# Designing an antibody against a BrnT family toxin

The target is a BrnT family toxin: MIKLIIKRIIWLEEFIEKIYLKHNVKQKEVYEILFGNTLYRFVEKGHRKNENIFVGLGKTPNERYLIVFFVYKKDGSVLVISARDMTKKEKKHYDNEK

The starting antibody Fv, numbered sequentially along each chain: VH: EVQLVESGGGLVQPGGSLRLSCAASGFNIDDHSMHWVRQAPGKGLEWVASIQVKWGETSYADSVKGRFTISADTSKNTAYLQMNSLRAEDTAVYYCARSWFDYDRLDDPSFSLAYWGQGTLVTVSS VL: DIQMTQSPSSLSASVGDRVTITCRASQSIDDGVAWYQQKPGKAPKLLIYSNDYLQSGVPSRFSGSRSGTDFTLTISSLQPEDFATYYCQQAYSFFTPPTFGQGTKVEIK

Predicted starting complex, target first:
Amino acid sequence: MIKLIIKRIIWLEEFIEKIYLKHNVKQKEVYEILFGNTLYRFVEKGHRKNENIFVGLGKTPNERYLIVFFVYKKDGSVLVISARDMTKKEKKHYDNEK
Amino acid sequence: EVQLVESGGGLVQPGGSLRLSCAASGFNIDDHSMHWVRQAPGKGLEWVASIQVKWGETSYADSVKGRFTISADTSKNTAYLQMNSLRAEDTAVYYCARSWFDYDRLDDPSFSLAYWGQGTLVTVSS
Amino acid sequence: DIQMTQSPSSLSASVGDRVTITCRASQSIDDGVAWYQQKPGKAPKLLIYSNDYLQSGVPSRFSGSRSGTDFTLTISSLQPEDFATYYCQQAYSFFTPPTFGQGTKVEIK
Repeated sequence: MIKLIIKRIIWLEEFIEKIYLKHNVKQKEVYEILFGNTLYRFVEKGHRKNENIFVGLGKTPNERYLIVFFVYKKDGSVLVISARDMTKKEKKHYDNEK
Repeated sequence: EVQLVESGGGLVQPGGSLRLSCAASGFNIDDHSMHWVRQAPGKGLEWVASIQVKWGETSYADSVKGRFTISADTSKNTAYLQMNSLRAEDTAVYYCARSWFDYDRLDDPSFSLAYWGQGTLVTVSS
Repeated sequence: DIQMTQSPSSLSASVGDRVTITCRASQSIDDGVAWYQQKPGKAPKLLIYSNDYLQSGVPSRFSGSRSGTDFTLTISSLQPEDFATYYCQQAYSFFTPPTFGQGTKVEIK
């Protein structure tokens, strides 16, 4: 079980707009996932030193199932790549791991 | 330069066993997911198994579940496919592949298989 | 459990023709598709990922598009080196296994 210390979230403005327009996910909901009771999984090493790609799976207080893709940096900073509703298979994995 | 080299294919009788190897270079397999994809003669591509090497998380196609085991040895930078209880329908060229995700292009996360070996032939025949 | 159905299963075309291959998902997919080219005796080669992004080194005559659950690979002007078998694949994310279409063989007339 992975535990990450997330010190801050770095947002690129275009990611905020894309995630909202394309997936109807608000920044608030991403914070609810990343600072909630979240299942983290390592995906792969990033392109740059001290960057790793993770996913965070969780539910918002309003029972919305979200998956957040992000770059985790050594200093505890997170760059959000994308966020969307979980697929059926992702929900199955999340429910089995809780 | 990323390279994947499969080995261990050959002729084996039904019910037999065979272990395939995928030697990787140009990257550390501990940092990625590795996949086996097979192709029966004259047929299409079929995903077989995957491993996320760092955590040892594995998944299998229903057609091989319980008979095949994917594994990795990070000290040799090599992934393996142990194939037991082989059947004639397992006859195929077996490719290993590495997943790839272009997070710099700012699209939704979308993994594909950008790196492939040249394959190793497994023939299951009496 | 998503099925990827390609059409046509084979086609013949002349050099210079516009060729279109369609892949239909059995239900809506969020991650899009990837397209691969495979020549006899060779490993598959990634052409297009995330519906319409060209992999490095792939000629611009290849393009991809999406309409609902229909995904399309287009070769704008077919060249002799393009005769091959083409596969779509459900692009995947976190714990979703890759799923391939059955393939489309393109032959030069």

Every structure and effect on binding described here comes from computation, not from experiment.

1. What happens with heavy-chain Asp31→Leu and Tyr103→Trp? The pair is expected to reduce affinity sharply, so the starting design stays. Asp31 made a backbone hydrogen bond with target Lys45, while Tyr103 lay against Gly46, His47, Ile53, Val71 and Ile81 and hydrogen-bonded to Glu51 and the His47 backbone. Tryptophan may fit that site poorly, but the candidate has no reliable pose to inspect.

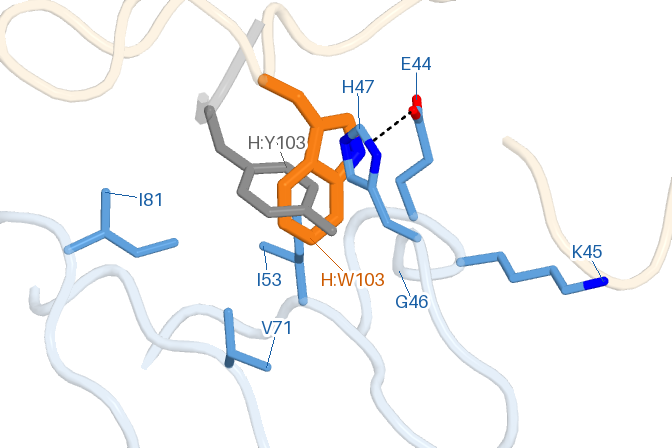
Heavy-chain Tyr103→Trp near target His47, Ile53, Val71 and Ile81, with the old side chain gray, the new one orange and target residues blue. Throughout, dashed lines are the polar contacts of just the one model drawn; the text goes by what most predictions agree on, which may be fewer bonds.

2. How do heavy-chain Lys54→Arg and Trp55→Leu fare? They are expected to enhance affinity, and both are kept. Arg54 rests on target Phe42 as lysine did, while Leu55 trades tryptophan's contacts with Ile2 and Phe42 for Arg41. Heavy-chain Asp107 also gains a salt bridge to target Lys22. Neither mutation can be credited alone.

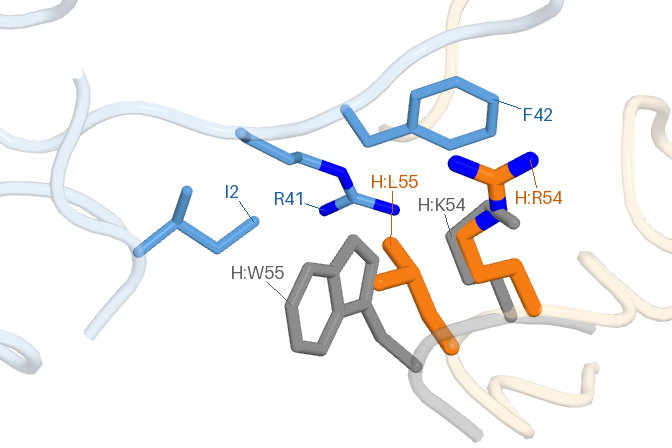
Heavy-chain Trp55→Leu and Lys54→Arg beside target Ile2, Arg41 and Phe42.

3. What about heavy-chain Trp100→Lys with light-chain Asp30→Tyr? This candidate is expected to enhance affinity and becomes the best design so far. Heavy-chain position 100 only grazes the target with either residue. Light-chain Asp30 had no lasting contact, whereas tyrosine reaches target Lys22 and His23. The ring's added surface plausibly helps, though the mutations are not tested separately.

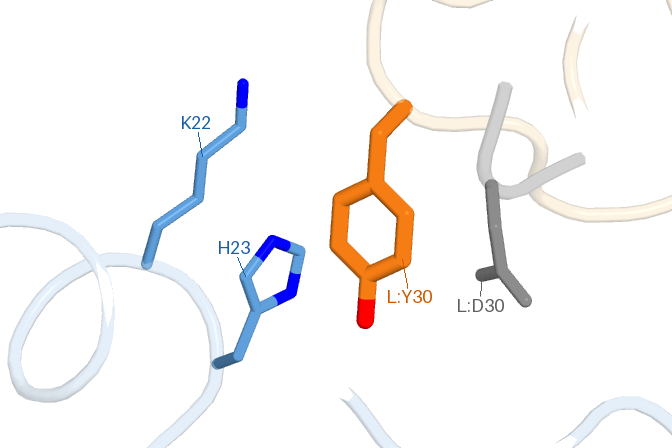
Light-chain Asp30→Tyr by target Lys22 and His23, with the old binder overlaid on the new pose.

4. What comes of heavy-chain Leu55→Trp and Glu57→Tyr? Expected affinity hardly moves, and neither is kept. The restored tryptophan touches target Arg41, Phe42 and His93 and hydrogen-bonds to the Phe42 backbone. Tyr57 meets His93 but gives up glutamate's salt bridge to Arg41, so new packing may merely offset a lost charge pair.

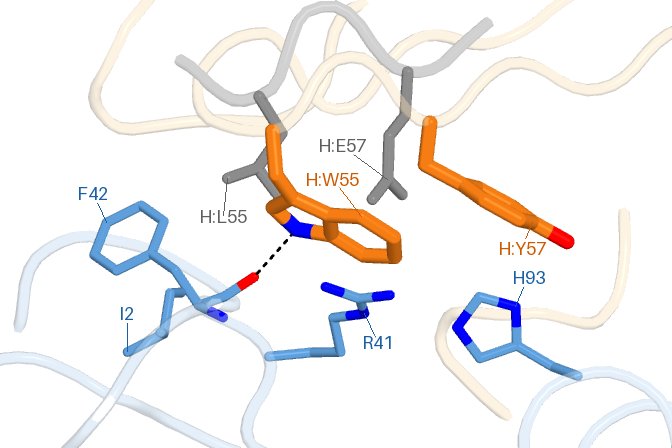
Heavy-chain Leu55→Trp and Glu57→Tyr among target Ile2, Arg41, Phe42 and His93.

5. Do heavy-chain Asp104→Ser and Leu106→Phe make a difference? Affinity is expected to stay about level, so the best design so far stands. Asp104 only brushed target Phe15, and Ser104 makes a backbone hydrogen bond to Lys18. Phe106 loses leucine's contact with Glu14 and merely skims Lys18 and Lys22, leaving its ring little to do.

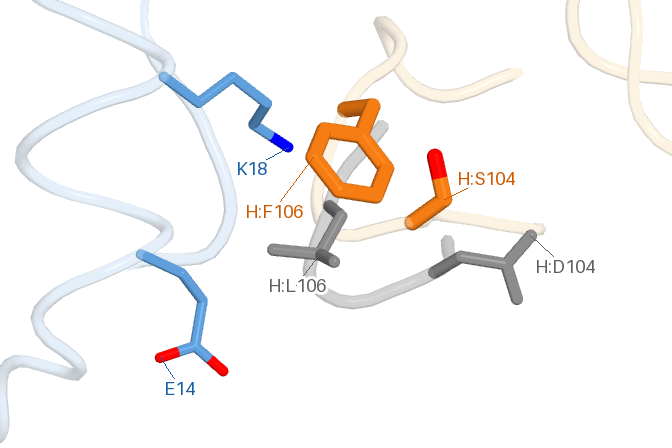
Heavy-chain Asp104→Ser and Leu106→Phe near target Glu14 and Lys18.

6. And heavy-chain Arg105→Val with Leu106→Gln? Expected affinity is essentially unchanged, and both are set aside. Arg105 lay against target Leu12 and Phe15, while valine meets Glu14 and Phe15. Gln106 leaves Glu14, much as phenylalanine did. This stretch of the loop seems to accept quite different chemistry.

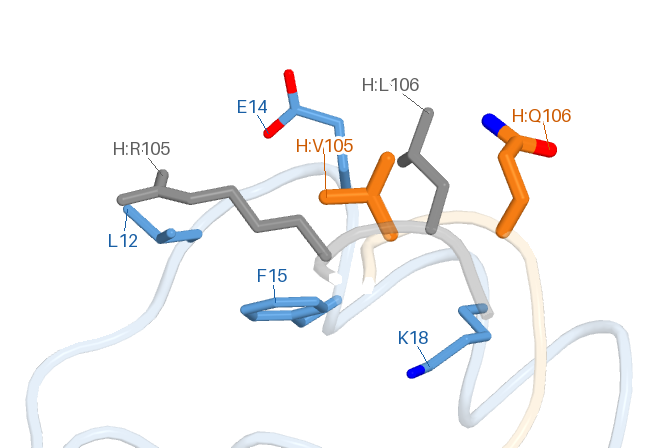
Heavy-chain Arg105→Val and Leu106→Gln alongside target Leu12, Glu14, Phe15 and Lys18.

7. What follows from heavy-chain His32→Tyr and light-chain Ser93→Asp? Together they are expected to enhance affinity, and both carry forward. Histidine scarcely reached target Glu44, but tyrosine lies against Glu44 and Lys45. Asp93 exchanges serine's hydrogen bond to target Glu90 for one to Thr87, and touches Lys89 and Glu90. The broader contact may outweigh repulsion from Glu90. Meanwhile, heavy-chain Ser99 gains a hydrogen bond to target Glu44, and light-chain Tyr30 shifts to target Arg84 and Thr87.

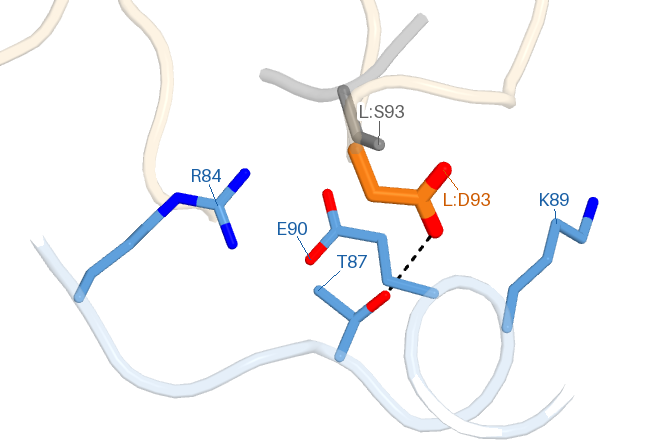
Light-chain Ser93→Asp with target Arg84, Thr87, Lys89 and Glu90.

8. How does the antibody take heavy-chain Arg105→Pro and light-chain Phe95→Pro? These are expected to reduce affinity greatly and are dropped. Arg105 had no stable contact by this stage, but Phe95 sat against target Arg41, Leu57, Glu90 and His93. No dependable pose emerges. Losing that ring is a plausible cause, although either proline could also distort its loop.

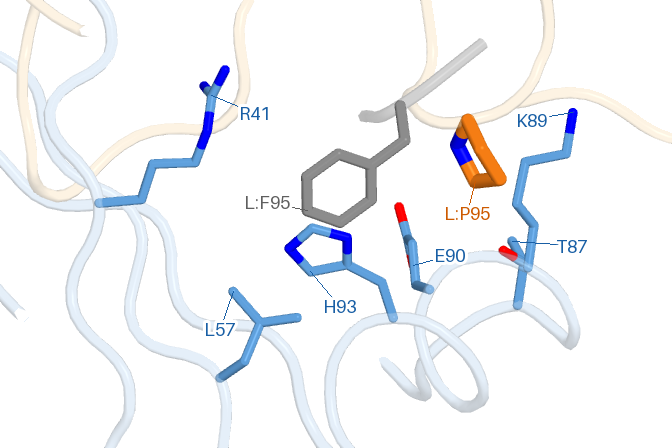
Light-chain Phe95→Pro near target Arg41, Leu57, Glu90 and His93, with the candidate overlaid on the earlier design's pose.

9. Where do heavy-chain Asp30→Leu and light-chain Tyr92→Ser lead? Predicted affinity is much the same, and neither is adopted. Heavy-chain position 30 only brushes target Phe42 before and after. Ser92 gives up most of tyrosine's contact with target Thr87, which suggests that this contact contributes little.

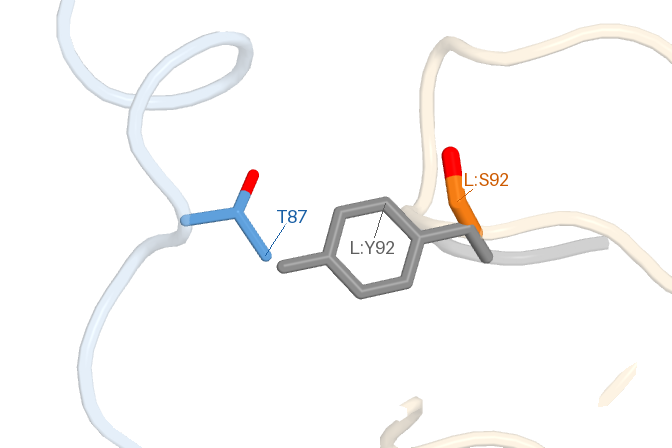
Light-chain Tyr92→Ser next to target Thr87.

10. What do heavy-chain Asp31→Pro and light-chain Phe94→Asp do? They are expected to reduce affinity steeply and are discarded. Phe94 lay against target Arg41, Val43, Val55 and Ile67, a largely nonpolar patch where a carboxylate would be costly to bury. Proline, lacking a backbone NH, might also disturb Asp31's hydrogen bond with target Lys45. Without a trustworthy pose, both explanations remain tentative.

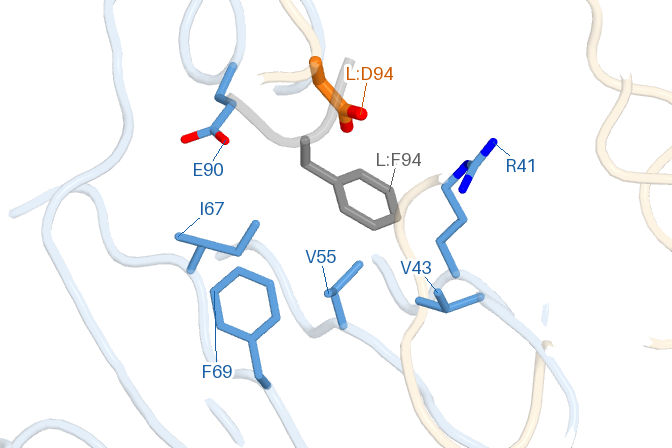
Light-chain Phe94→Asp near target Arg41, Val43, Val55 and Ile67, with the candidate superimposed on the earlier design's pose.

11. What is the effect of heavy-chain Phe101→Asp with light-chain Phe94→Leu? This candidate is expected to reduce affinity by a wide margin and is rejected. Phe101 covered target Val43, Glu44, Ile53 and Phe69, whereas aspartate contacts His47 instead. Leu94 holds on to target Arg41 and Glu90 but loses Val43, Val55 and Ile67. Both mutations remove hydrophobic packing, the likely source of the drop.

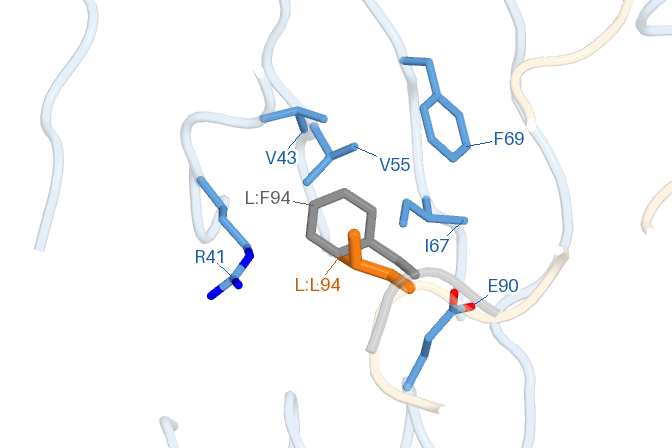
Light-chain Phe94→Leu facing target Arg41, Val43, Val55, Ile67 and Glu90.

12. How about heavy-chain Tyr103→Ser and Asp104→Ile? The two are expected to reduce affinity and are not retained. Serine just grazes target Ile81, losing tyrosine's contacts with His47, Ile53 and Val71. Isoleucine has no lasting contact and cannot replace the side-chain hydrogen bond that Asp104 now makes to His47. Since position 104 tolerated serine earlier, the missing ring is the likelier cause.

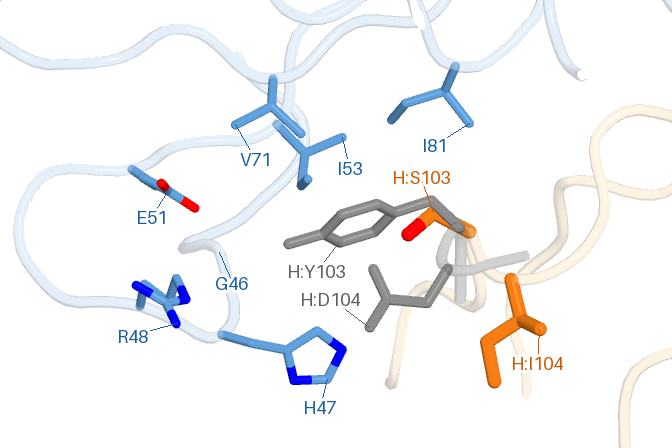
Heavy-chain Tyr103→Ser and Asp104→Ile near target His47, Ile53, Val71 and Ile81.

13. What results from heavy-chain Gln52→Leu and Asp107→Leu? The leucines are expected to reduce affinity, so the best design so far holds. Leu52 still touches target Phe42 but loses glutamine's hydrogen bond to the Val43 backbone. Leu107 makes a backbone hydrogen bond to Lys18 where aspartate formed a salt bridge. Nonpolar side chains seem a poor substitute at one or both sites.

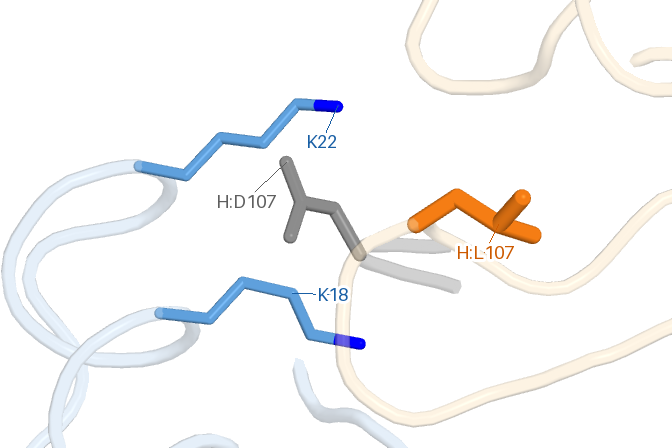
Heavy-chain Asp107→Leu beside target Lys18 and Lys22.

14. Do heavy-chain Asp104→Asn and Arg105→Asp shift the balance? No real change in affinity is expected, and they are left behind. Asn104 swaps the hydrogen bond to target His47 for a backbone one to Lys18. Unlike arginine, Asp105 settles against Glu14 and Phe15, though this brings negative charges together. The added contact may offset the repulsion.

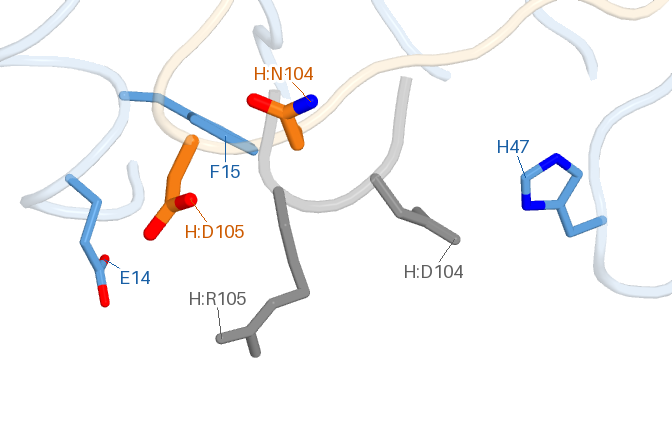
Heavy-chain Arg105→Asp and Asp104→Asn with target Glu14, Phe15 and His47.

15. How do heavy-chain Arg54→Tyr and light-chain Phe95→Arg perform? They are expected to reduce affinity heavily, and neither is kept. Tyr54 retains target Phe42 and adds Ile2. Arg95 keeps only His93, losing Arg41, Leu57 and Glu90. As with the earlier proline, losing the Phe95 ring looks like the main cost, and a positive charge may sit badly near target Arg41.

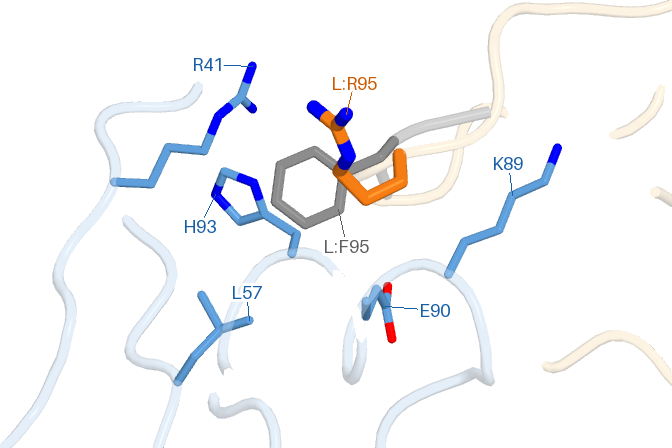
Light-chain Phe95→Arg among target Arg41, Leu57, Lys89, Glu90 and His93.

16. What happens on making heavy-chain Tyr32→Gln and Tyr103→Lys? This pair is expected to reduce affinity markedly and is dropped. Gln32 loses target Lys45 and hardly reaches Glu44. Lys103 still meets Ile53 and Ile81, but not Val71 or His47, and the hydrogen bond to the His47 backbone goes too. A flexible, charged side chain probably replaces the phenol ring poorly, though either mutation may contribute.

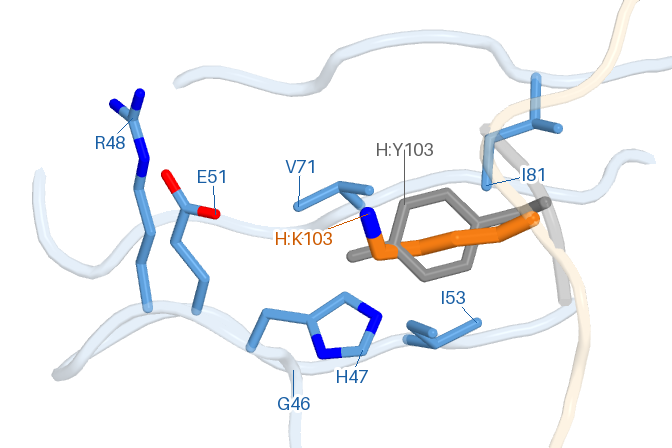
Heavy-chain Tyr103→Lys near target His47, Ile53, Val71 and Ile81.

17. What do heavy-chain Asp30→Glu and Arg105→Phe bring? Affinity is expected to remain about the same, and neither carries forward. Glu30 skims target Phe42 just as aspartate did. Phe105 packs against Leu12, Glu14 and Phe15, where arginine had no firm hold, but heavy-chain Tyr103 loses target His47. Gains and losses along the loop may cancel.

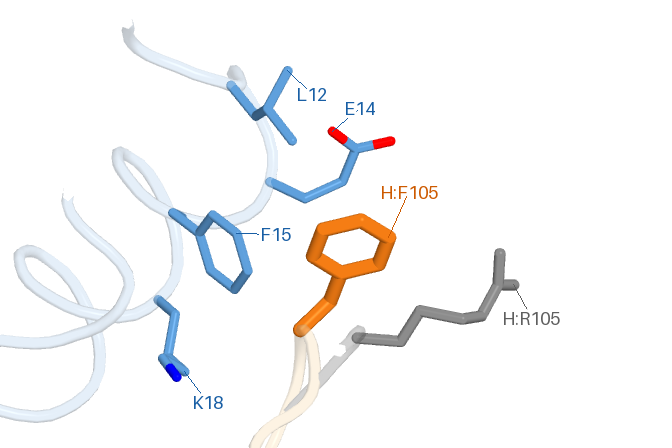
Heavy-chain Arg105→Phe alongside target Leu12, Glu14, Phe15 and Lys18.

18. What comes of heavy-chain Phe101→Ser with light-chain Thr96→Trp? The candidate is expected to reduce affinity substantially and is rejected. Ser101 hydrogen-bonds to target Glu44 but loses the ring's contacts with Val43, Ile53 and Phe69. Trp96 makes a backbone hydrogen bond to target Lys89, which threonine only brushed. As with Asp101, polar contacts apparently fail to replace hydrophobic packing, though the bulky tryptophan may share responsibility.

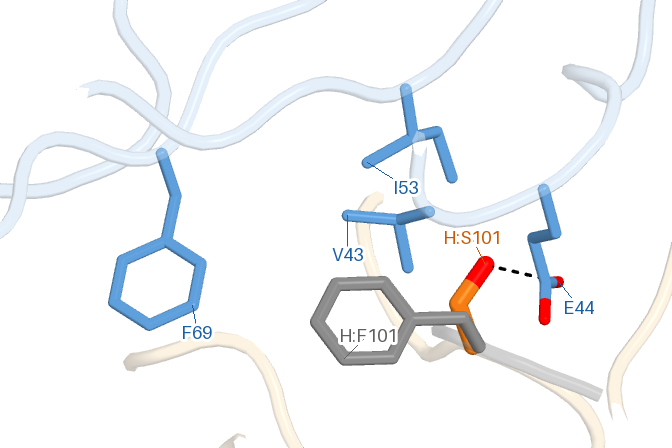
Heavy-chain Phe101→Ser facing target Val43, Glu44, Ile53 and Phe69.

The best design overall is candidate 7, which carries heavy-chain His32→Tyr, Lys54→Arg, Trp55→Leu and Trp100→Lys, plus light-chain Asp30→Tyr and Ser93→Asp. Its interface is modelled with confidence, and its expected affinity is far above that of the starting design.

Its sequences are: VH: EVQLVESGGGLVQPGGSLRLSCAASGFNIDDYSMHWVRQAPGKGLEWVASIQVRLGETSYADSVKGRFTISADTSKNTAYLQMNSLRAEDTAVYYCARSKFDYDRLDDPSFSLAYWGQGTLVTVSS VL: DIQMTQSPSSLSASVGDRVTITCRASQSIYDGVAWYQQKPGKAPKLLIYSNDYLQSGVPSRFSGSRSGTDFTLTISSLQPEDFATYYCQQAYDFFTPPTFGQGTKVEIK

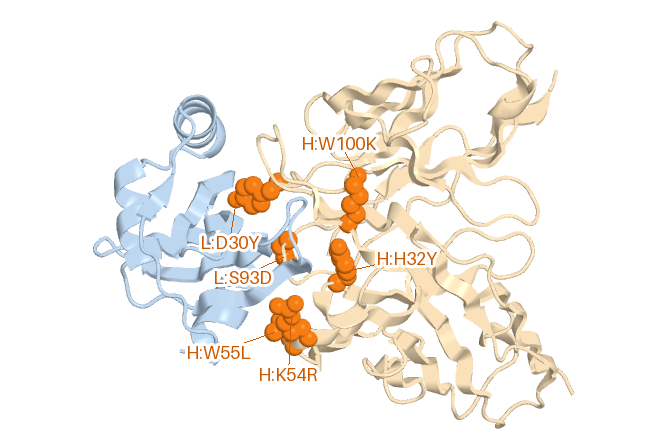
The whole final complex, with the target pale blue, the binder pale orange and side chains that differ from the start as orange spheres.

What does this target want from a binder? The predictions favor aromatic side chains on its largely hydrophobic strands: heavy-chain Phe101 on target Val43, Ile53 and Phe69, heavy-chain Tyr103 on Ile53, Val71 and Ile81, light-chain Phe94 on Val43, Val55 and Ile67, and light-chain Phe95 on Arg41, Leu57 and the nearby helix residue His93. Every candidate replacing one of these has lower predicted affinity, although each also carries a second mutation.

Around that core, the predictions favor tyrosines at heavy-chain 32 and light-chain 30, along with polar partners for the target's backbone and basic residues. Heavy-chain Asp31 and Gln52 hydrogen-bond to the backbone of target Lys45 and Val43, while heavy-chain Glu57, Asp107 and Asp108 pair with target Arg41, Lys18 and Lys22, respectively. Heavy-chain positions 30 and 104 to 106 and light-chain 92 accept several substitutions without a predicted gain. The models argue against shrinking or charging the core aromatics, putting proline at contact positions, and trading well-placed polar side chains for leucine.